Designing a minibinder for a leucine-rich repeat protein

An exposed strand edge beside a hydrophobic patch sets a binder two chemical tasks: pairing with backbone hydrogen-bonding groups and covering nonpolar side chains. The target here, a leucine-rich repeat-containing protein from Actinomycetes, offers such a site. All structures and binding outcomes below are predictions, with no measured affinities behind them.

Target sequence: MALEHLELWLGVESYGGDHTVADLDGILSGARLPALRRLGLRNSEQQDEVAAAVAAAPVVARLEALSLGMGTLSDRGAEALLSGQPLTHLSALDLGHHFLSDAMAARLRSALPGVAVDVSDQQADDDWLYTAVSE

Starting 63-residue binder: RLSKEFKTLKEAIEELLDNPDKVIEFIIDSSKEGKAENYSNGISVIDKDGNKYVVYIKDKEEQ

Here is the predicted structure of the unmutated complex.
Amino acid sequence: MALEHLELWLGVESYGGDHTVADLDGILSGARLPALRRLGLRNSEQQDEVAAAVAAAPVVARLEALSLGMGTLSDRGAEALLSGQPLTHLSALDLGHHFLSDAMAARLRSALPGVAVDVSDQQADDDWLYTAVSE
Amino acid sequence: RLSKEFKTLKEAIEELLDNPDKVIEFIIDSSKEGKAENYSNGISVIDKDGNKYVVYIKDKEEQ
């Protein structure tokens, strides 16, 4: 069987928060799941770090859809995505539930005009950062 | 052959990468028995028809 669509929600880290990002290396290499076309790495307290890892990840070149929402994604993570490899080949980029500024959300849409960029469910920019699913 | 739930997301990812067909089958079977039991993380696969199968992975004991 060739796995084409994988979704992870990374949750609240109780121990060793950075370890979850490093655990994604096997997925992000693109070599271990060669049929993967749709990948979600969601609901992380380290969403900016996940986004930075994705920005450099070989797997992204063959993805049709990428999801990085439901977590603590801020302008830092979005900047990392835009500074990395091209994402213009995606059909969809789902960032629903995020802490992006209005300016960054507009910048993502402007940089990815052929991509269905979902920046719904914007969270307050000065409040405690939290994931969509914490329990 | 997988007969029990994953204890961590790292374990689930490593097993998925090593034995993808077995883990996919496990997720499908476990999802059909279907109960979310944890607060934190999970893994899902979506088949070609759009059906989503989910298993939740407990990453911490809280009391």

The binder's first strand pairs with target His5, Glu7 and Trp9, while its first helix covers target Leu3, Leu6, Leu8, Leu10 and Ile27. Each variant is made from and compared with the reference, the best design so far.

1. What does N41Q do in the loop before the binder's first strand? Predicted affinity is higher. Asn41 only grazes target Trp9, Leu10 and Gly11, whereas Gln41 rests against Leu10 and hydrogen-bonds to its backbone. The extra methylene probably brings the amide within reach. This variant becomes the reference.

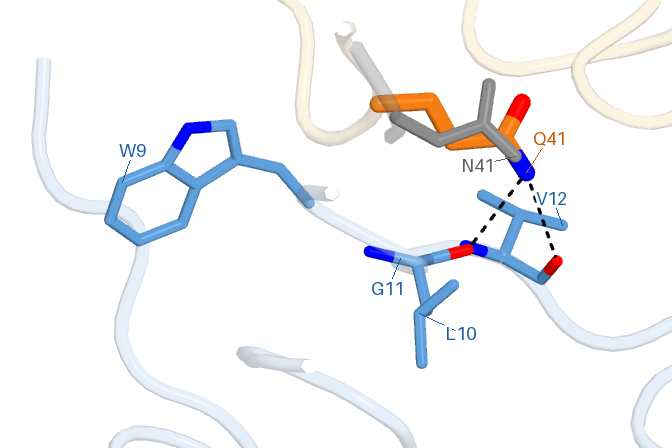
N41Q beside target Trp9, Leu10 and Gly11, with the old side chain gray, the new one orange and target residues blue. These views use one predicted model apiece and draw its polar contacts as dashes; the text counts only contacts that most of the models share.

2. How do L17K, S40N and Y56I fare together? The variant is a far poorer predicted binder, with no reliable placement. In the first helix, Leu17 covers target Gly26, Ile27, Arg32 and Leu33, where lysine may bury a charge. Loop residue Ser40 bonds through its backbone to target Asn43, and second-strand Tyr56 has no steady contact. The three effects cannot be separated.

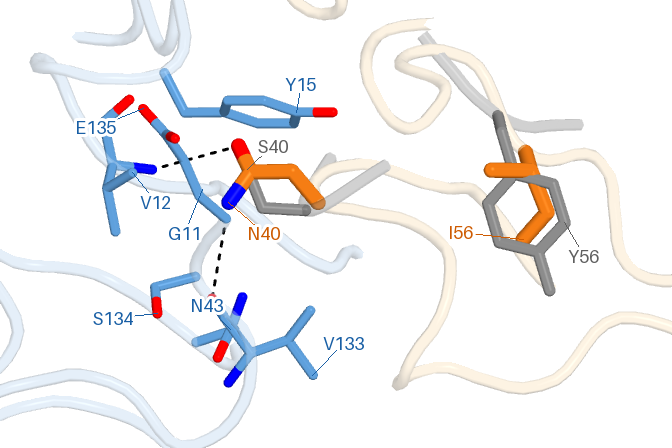
S40N and Y56I, with target residues including Gly11, Asn43 and Val133.

3. What follows from E37Q, I43K and D59N? Binding is predicted to be much weaker, and no dependable complex emerges. Neither loop residue, Glu37 or Asp59, holds a steady contact, but first-strand Ile43 lies against target Leu8. A charge at that nonpolar contact is the likeliest cause.

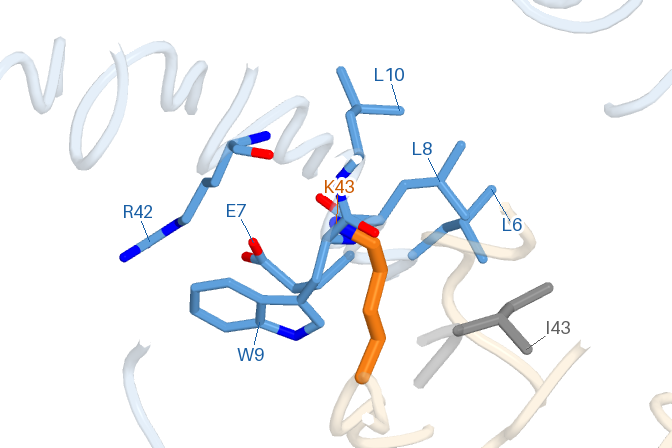
I43K laid onto the earlier pose, near target Leu6, Leu8 and Leu10.

4. How does L16V in the first helix compare? It is expected to be a weaker binder. Leu16 nestles against target Leu3 and Leu6, while Val16 only brushes Leu3 and Leu33. Valine is still hydrophobic but seems too short to fill the space.

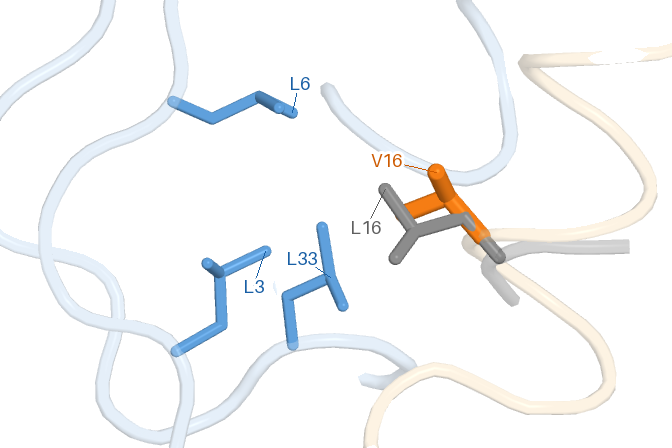
L16V with target Leu3, Leu6 and Leu33.

5. What is the effect of G42A in the first strand? The variant is predicted to bind more tightly and becomes the reference. Ala42 keeps glycine's backbone hydrogen bond to target Trp9 and adds packing against that residue, plausibly the source of the gain. Elsewhere, binder Lys48 gains a salt bridge to target Glu4, and binder Ile24 loses contact with target Met1.

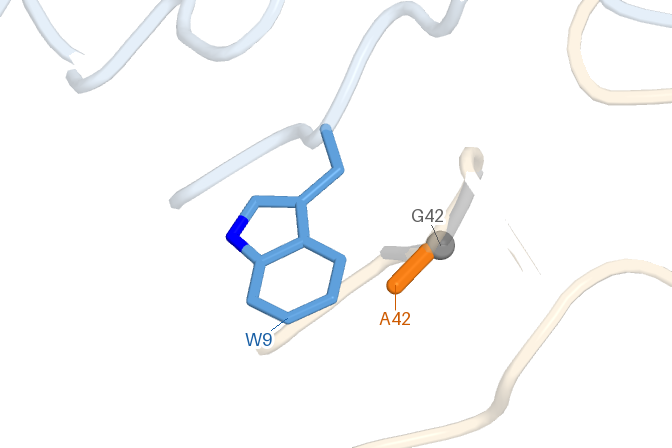
G42A beside target Trp9.

6. What happens with L9P in the first helix? Predicted affinity is far lower, and the binder's position is uncertain. Leu9 sits against target Leu10. Proline has less reach and no backbone amide hydrogen, so it may disturb both contact and helix.

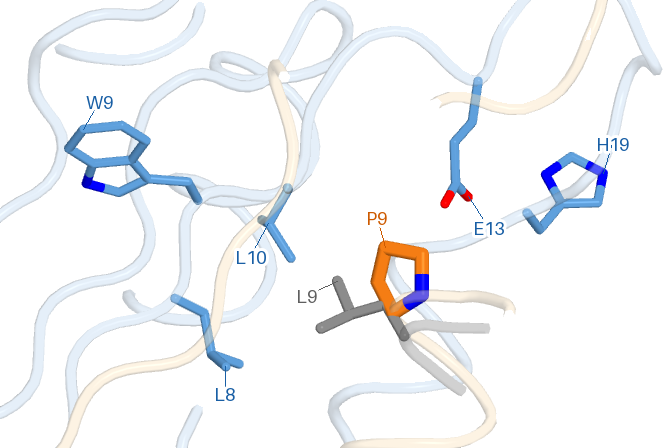
L9P near target Leu8, Trp9 and Leu10.

7. And L9K at the same position? This too is a far poorer predicted binder, without a trustworthy bound structure. Lysine suits helices, so the likelier problem is a charge where Leu9 meets nonpolar target Leu10.

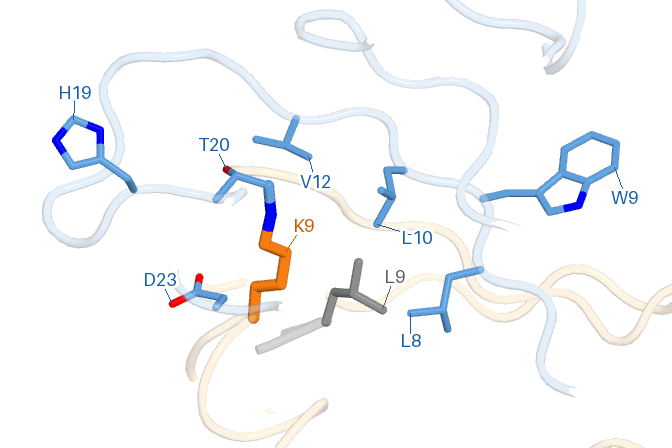
L9K near target Leu10, His19 and Asp23.

8. What does A42P do in the first strand? The variant is expected to be a much weaker binder and cannot be placed reliably. Ala42 both touches target Trp9 and pairs with its backbone. Proline cannot donate a backbone hydrogen bond and probably disrupts the pairing.

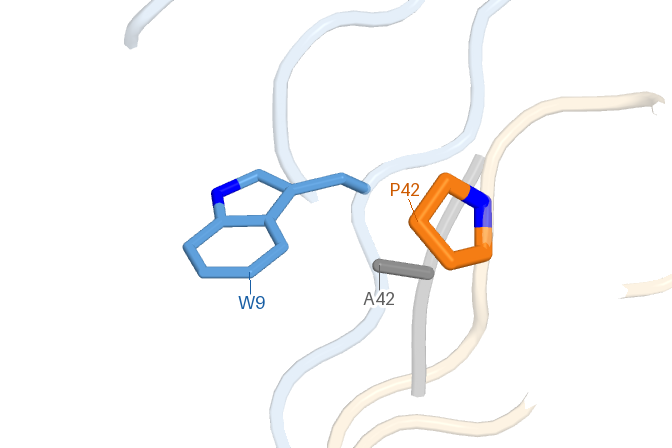
A42P beside target Trp9.

9. How does the combination L16K, I28L and S40N fare? It is predicted to bind far more weakly, with no settled arrangement. Lysine replaces the leucine covering target Leu3 and Leu6, a plausible penalty. However, Ser40 hydrogen-bonds to target Gly11 and Asn43, so its replacement may also matter. Ile28, in the second helix, only skims target Met1.

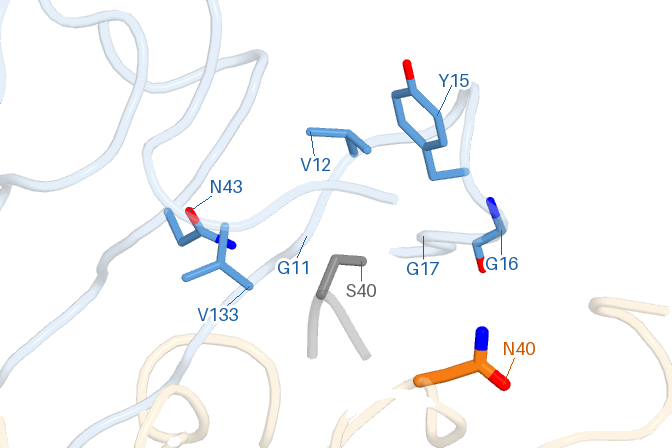
S40N laid onto the earlier pose, near target Gly11, Tyr15 and Asn43.

10. What comes of N38Y, Q41L and V45N? Predicted affinity is much lower, and the complex is unresolved. Leucine cannot make Gln41's side-chain hydrogen bond to target Leu10, and asparagine puts a polar group where first-strand Val45 meets target Leu3. Either could be responsible, while loop residue Asn38 has only a glancing contact with target Glu135 to lose.

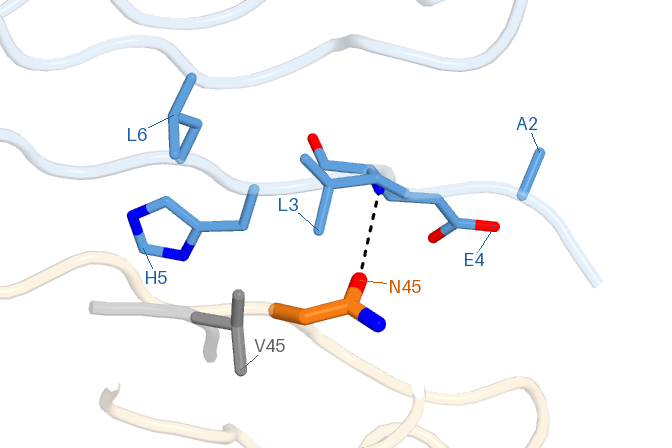
V45N near target Leu3, His5 and Leu6.

11. What about T8R, A42Y and K60N? The variant is a far poorer predicted binder. In the loops, Arg8 turns threonine's contact with target Asp18 into a salt bridge, and Asn60 loses lysine's contact with target Gly16. Tyr42 retains alanine's interactions with target Trp9, but binder Ser40 and Ile46 lose target Asn43 and Glu7, respectively. Tyrosine's bulk may shift the strand, though its effect is not isolated.

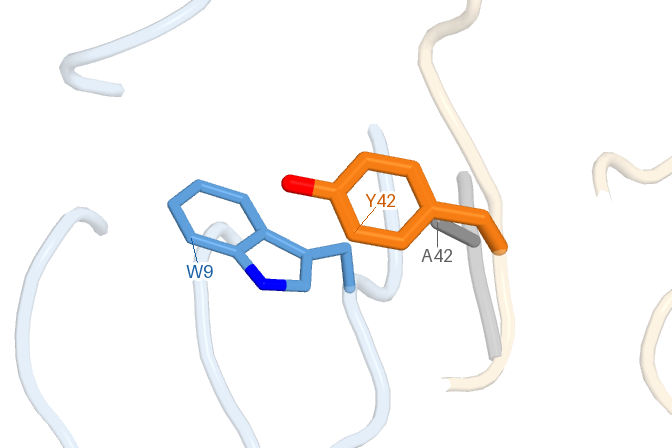
A42Y beside target Trp9.

12. How does L17F in the first helix compare? Binding is predicted to be far weaker, with no credible placement. Leu17 fits among target Gly26, Ile27, Arg32 and Leu33, and its backbone bonds to Arg32. A rigid aromatic ring may not fit there.

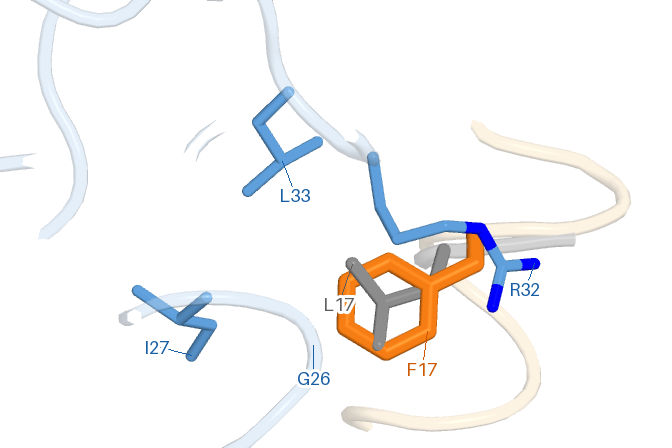
L17F with target Gly26, Ile27, Arg32 and Leu33.

13. What does I43Q do in the first strand? A much weaker binder is expected, and its orientation is unclear. Ile43 contacts target Leu6 and Leu8. Glutamine is polar but neutral, suggesting that losing hydrophobic character is costly here even without a charge.

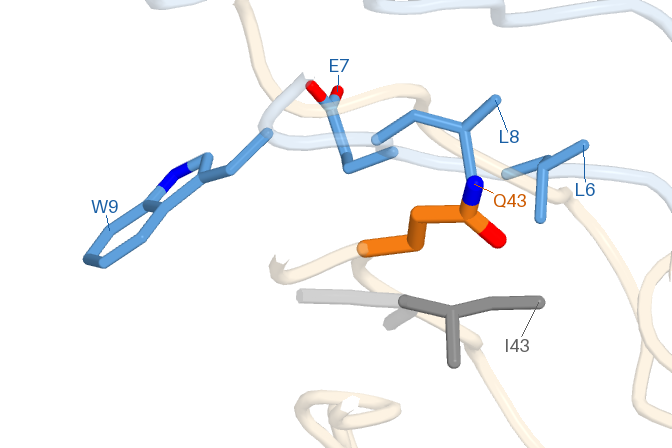
I43Q laid onto the earlier pose, near target Leu6 and Leu8.

14. How do L16F, S44D and D59Y fare? Predicted affinity is far lower, and no convincing complex forms. Phenylalanine may crowd Leu16's place against target Leu3 and Leu6. First-strand Ser44 pairs with the backbone of target Glu7, whose charge could repel aspartate. Asp59 scarcely reaches target Tyr15. No single substitution can be blamed.

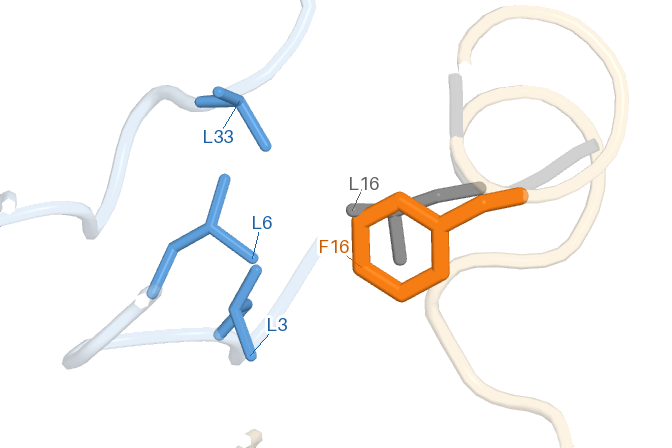
L16F with target Leu3, Leu6 and Leu33.

15. What is the effect of L9F in the first helix? The variant is predicted to bind much more weakly. Phe9 keeps leucine's contact with target Leu10 and adds target Leu8, Asp18, His19, Asp23 and Leu24. Binder Gln41 and Lys60 also engage target Asp18. Yet Gln41 loses its bond to target Leu10, binder Ser40 its bond to target Asn43, and binder Ile43 its contact with target Leu6. The ring seems to gain contacts by displacing more valuable ones.

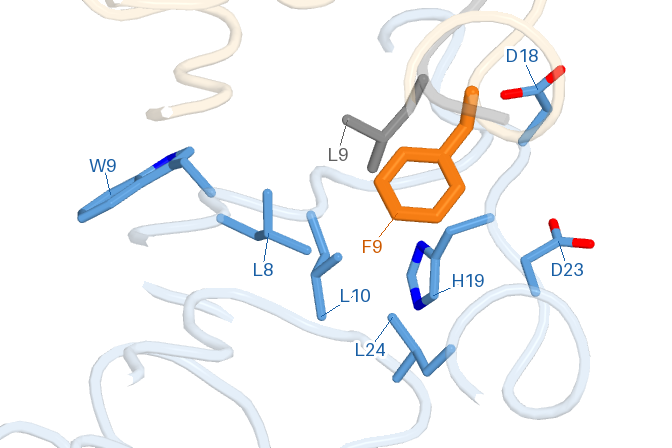
L9F among target Leu8, Leu10, Asp18, His19, Asp23 and Leu24.

16. What happens with V45F in the first strand? It yields a far poorer predicted binder whose position is undetermined. Val45 lies against target Leu3, beside the paired backbones, where there is probably too little room for phenylalanine.

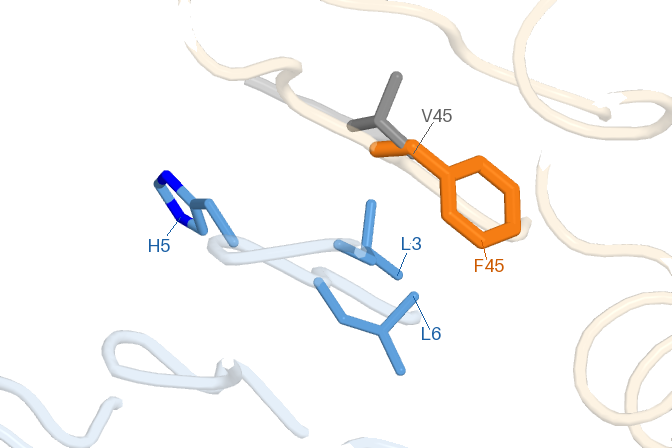
V45F with target Leu3, His5 and Leu6.

17. What follows from T8V, Y56W and D59P? Predicted affinity is about the same, and the reference stays. Trp56 leans on target Trp9 as Tyr56 does, Val8 loosens threonine's contact with target Asp18, and Pro59 drops a marginal one with target Tyr15. These loop contacts may matter little, although opposing effects could cancel.

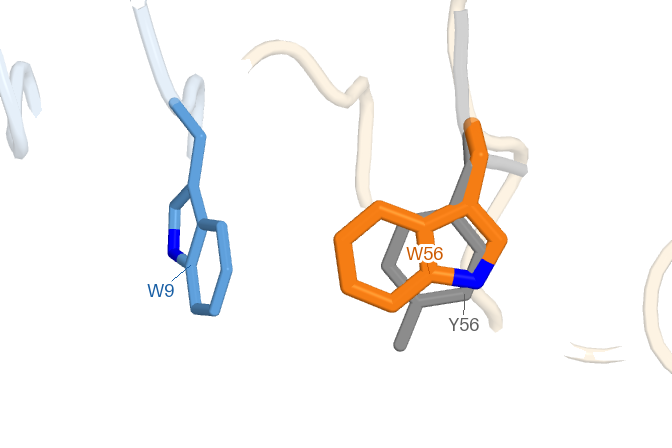
Y56W beside target Trp9.

18. How do N38K, I46V and E61Y fare together? The variant is expected to be a stronger binder and becomes the reference. Where Asn38 grazes target Glu135, Lys38 lies against target Trp9 and Val133, probably using its long hydrocarbon stem. First-strand Val46 keeps isoleucine's backbone bond and packing with target His5 but loses target Glu7. Loop position 61 has no steady contact either way. Binder Asp21 gains a hydrogen bond to the backbone of target Met1, and binder Ser40 gains contact with target Val133. Credit belongs to the set.

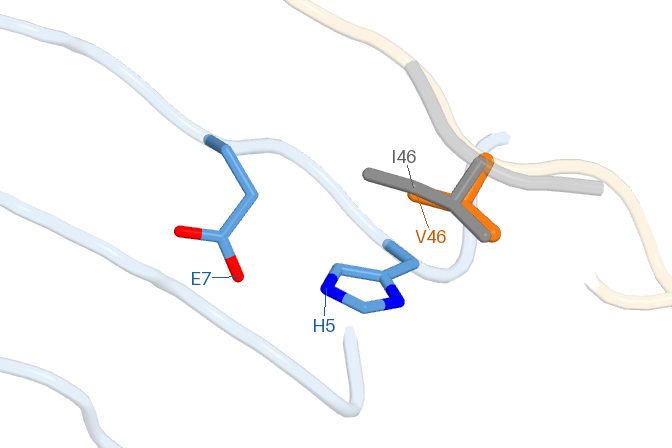
I46V with target His5 and Glu7.

19. What does the loop substitution S40N do alone? Predicted affinity is far lower. Asn40 keeps the bond to target Asn43, touches target Gly11 and Tyr15, and bonds to the backbone of target Val12. However, it loses serine's backbone pairing with Gly11 and its packing against target Val133 and Ser134. The smaller serine apparently lets this loop sit more favorably.

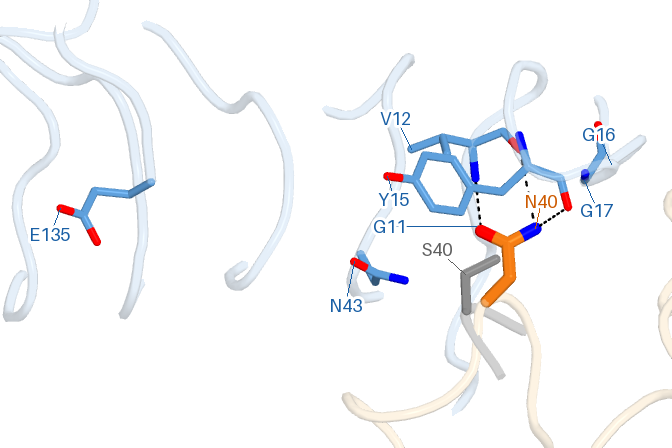
S40N near target Gly11, Val12, Tyr15 and Asn43.

The best design overall is variant 18, which carries N38K, N41Q, G42A, I46V and E61Y. It is predicted to bind far more tightly than the starting design, and its interface is modelled with confidence.

Final sequence: RLSKEFKTLKEAIEELLDNPDKVIEFIIDSSKEGKAEKYSQAISVVDKDGNKYVVYIKDKYEQ

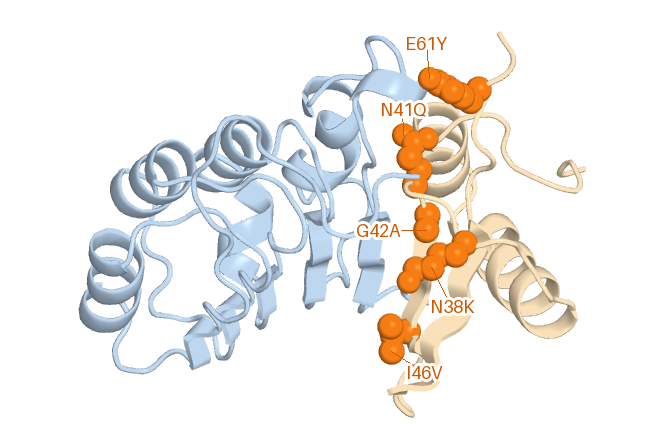
The final complex, with the target pale blue, the binder pale orange and side chains that differ from the start as orange spheres.

The predictions favor a binder that pairs its backbone at positions 40, 42, 44 and 46 with target Gly11, Trp9, Glu7 and His5. Along this edge they prefer a small serine at 40, a glutamine that reaches the target backbone at 41, and alanine over glycine at 42. Binder Lys38 and an aromatic residue at 56 also cover target Trp9, though neither is tested alone.

Against the hydrophobic patch, the predictions favor medium-sized aliphatic side chains on the binder: leucine at 9, 16 and 17, isoleucine at 43 and valine at 45, alongside the untested Ile13. They disfavor proline at 9 or 42, lysine at 9, glutamine at 43, the shorter valine at 16, asparagine at 40 and phenylalanine at 9, 17 or 45. Added contacts appear to help when they leave the existing hydrogen bonds and core packing in place.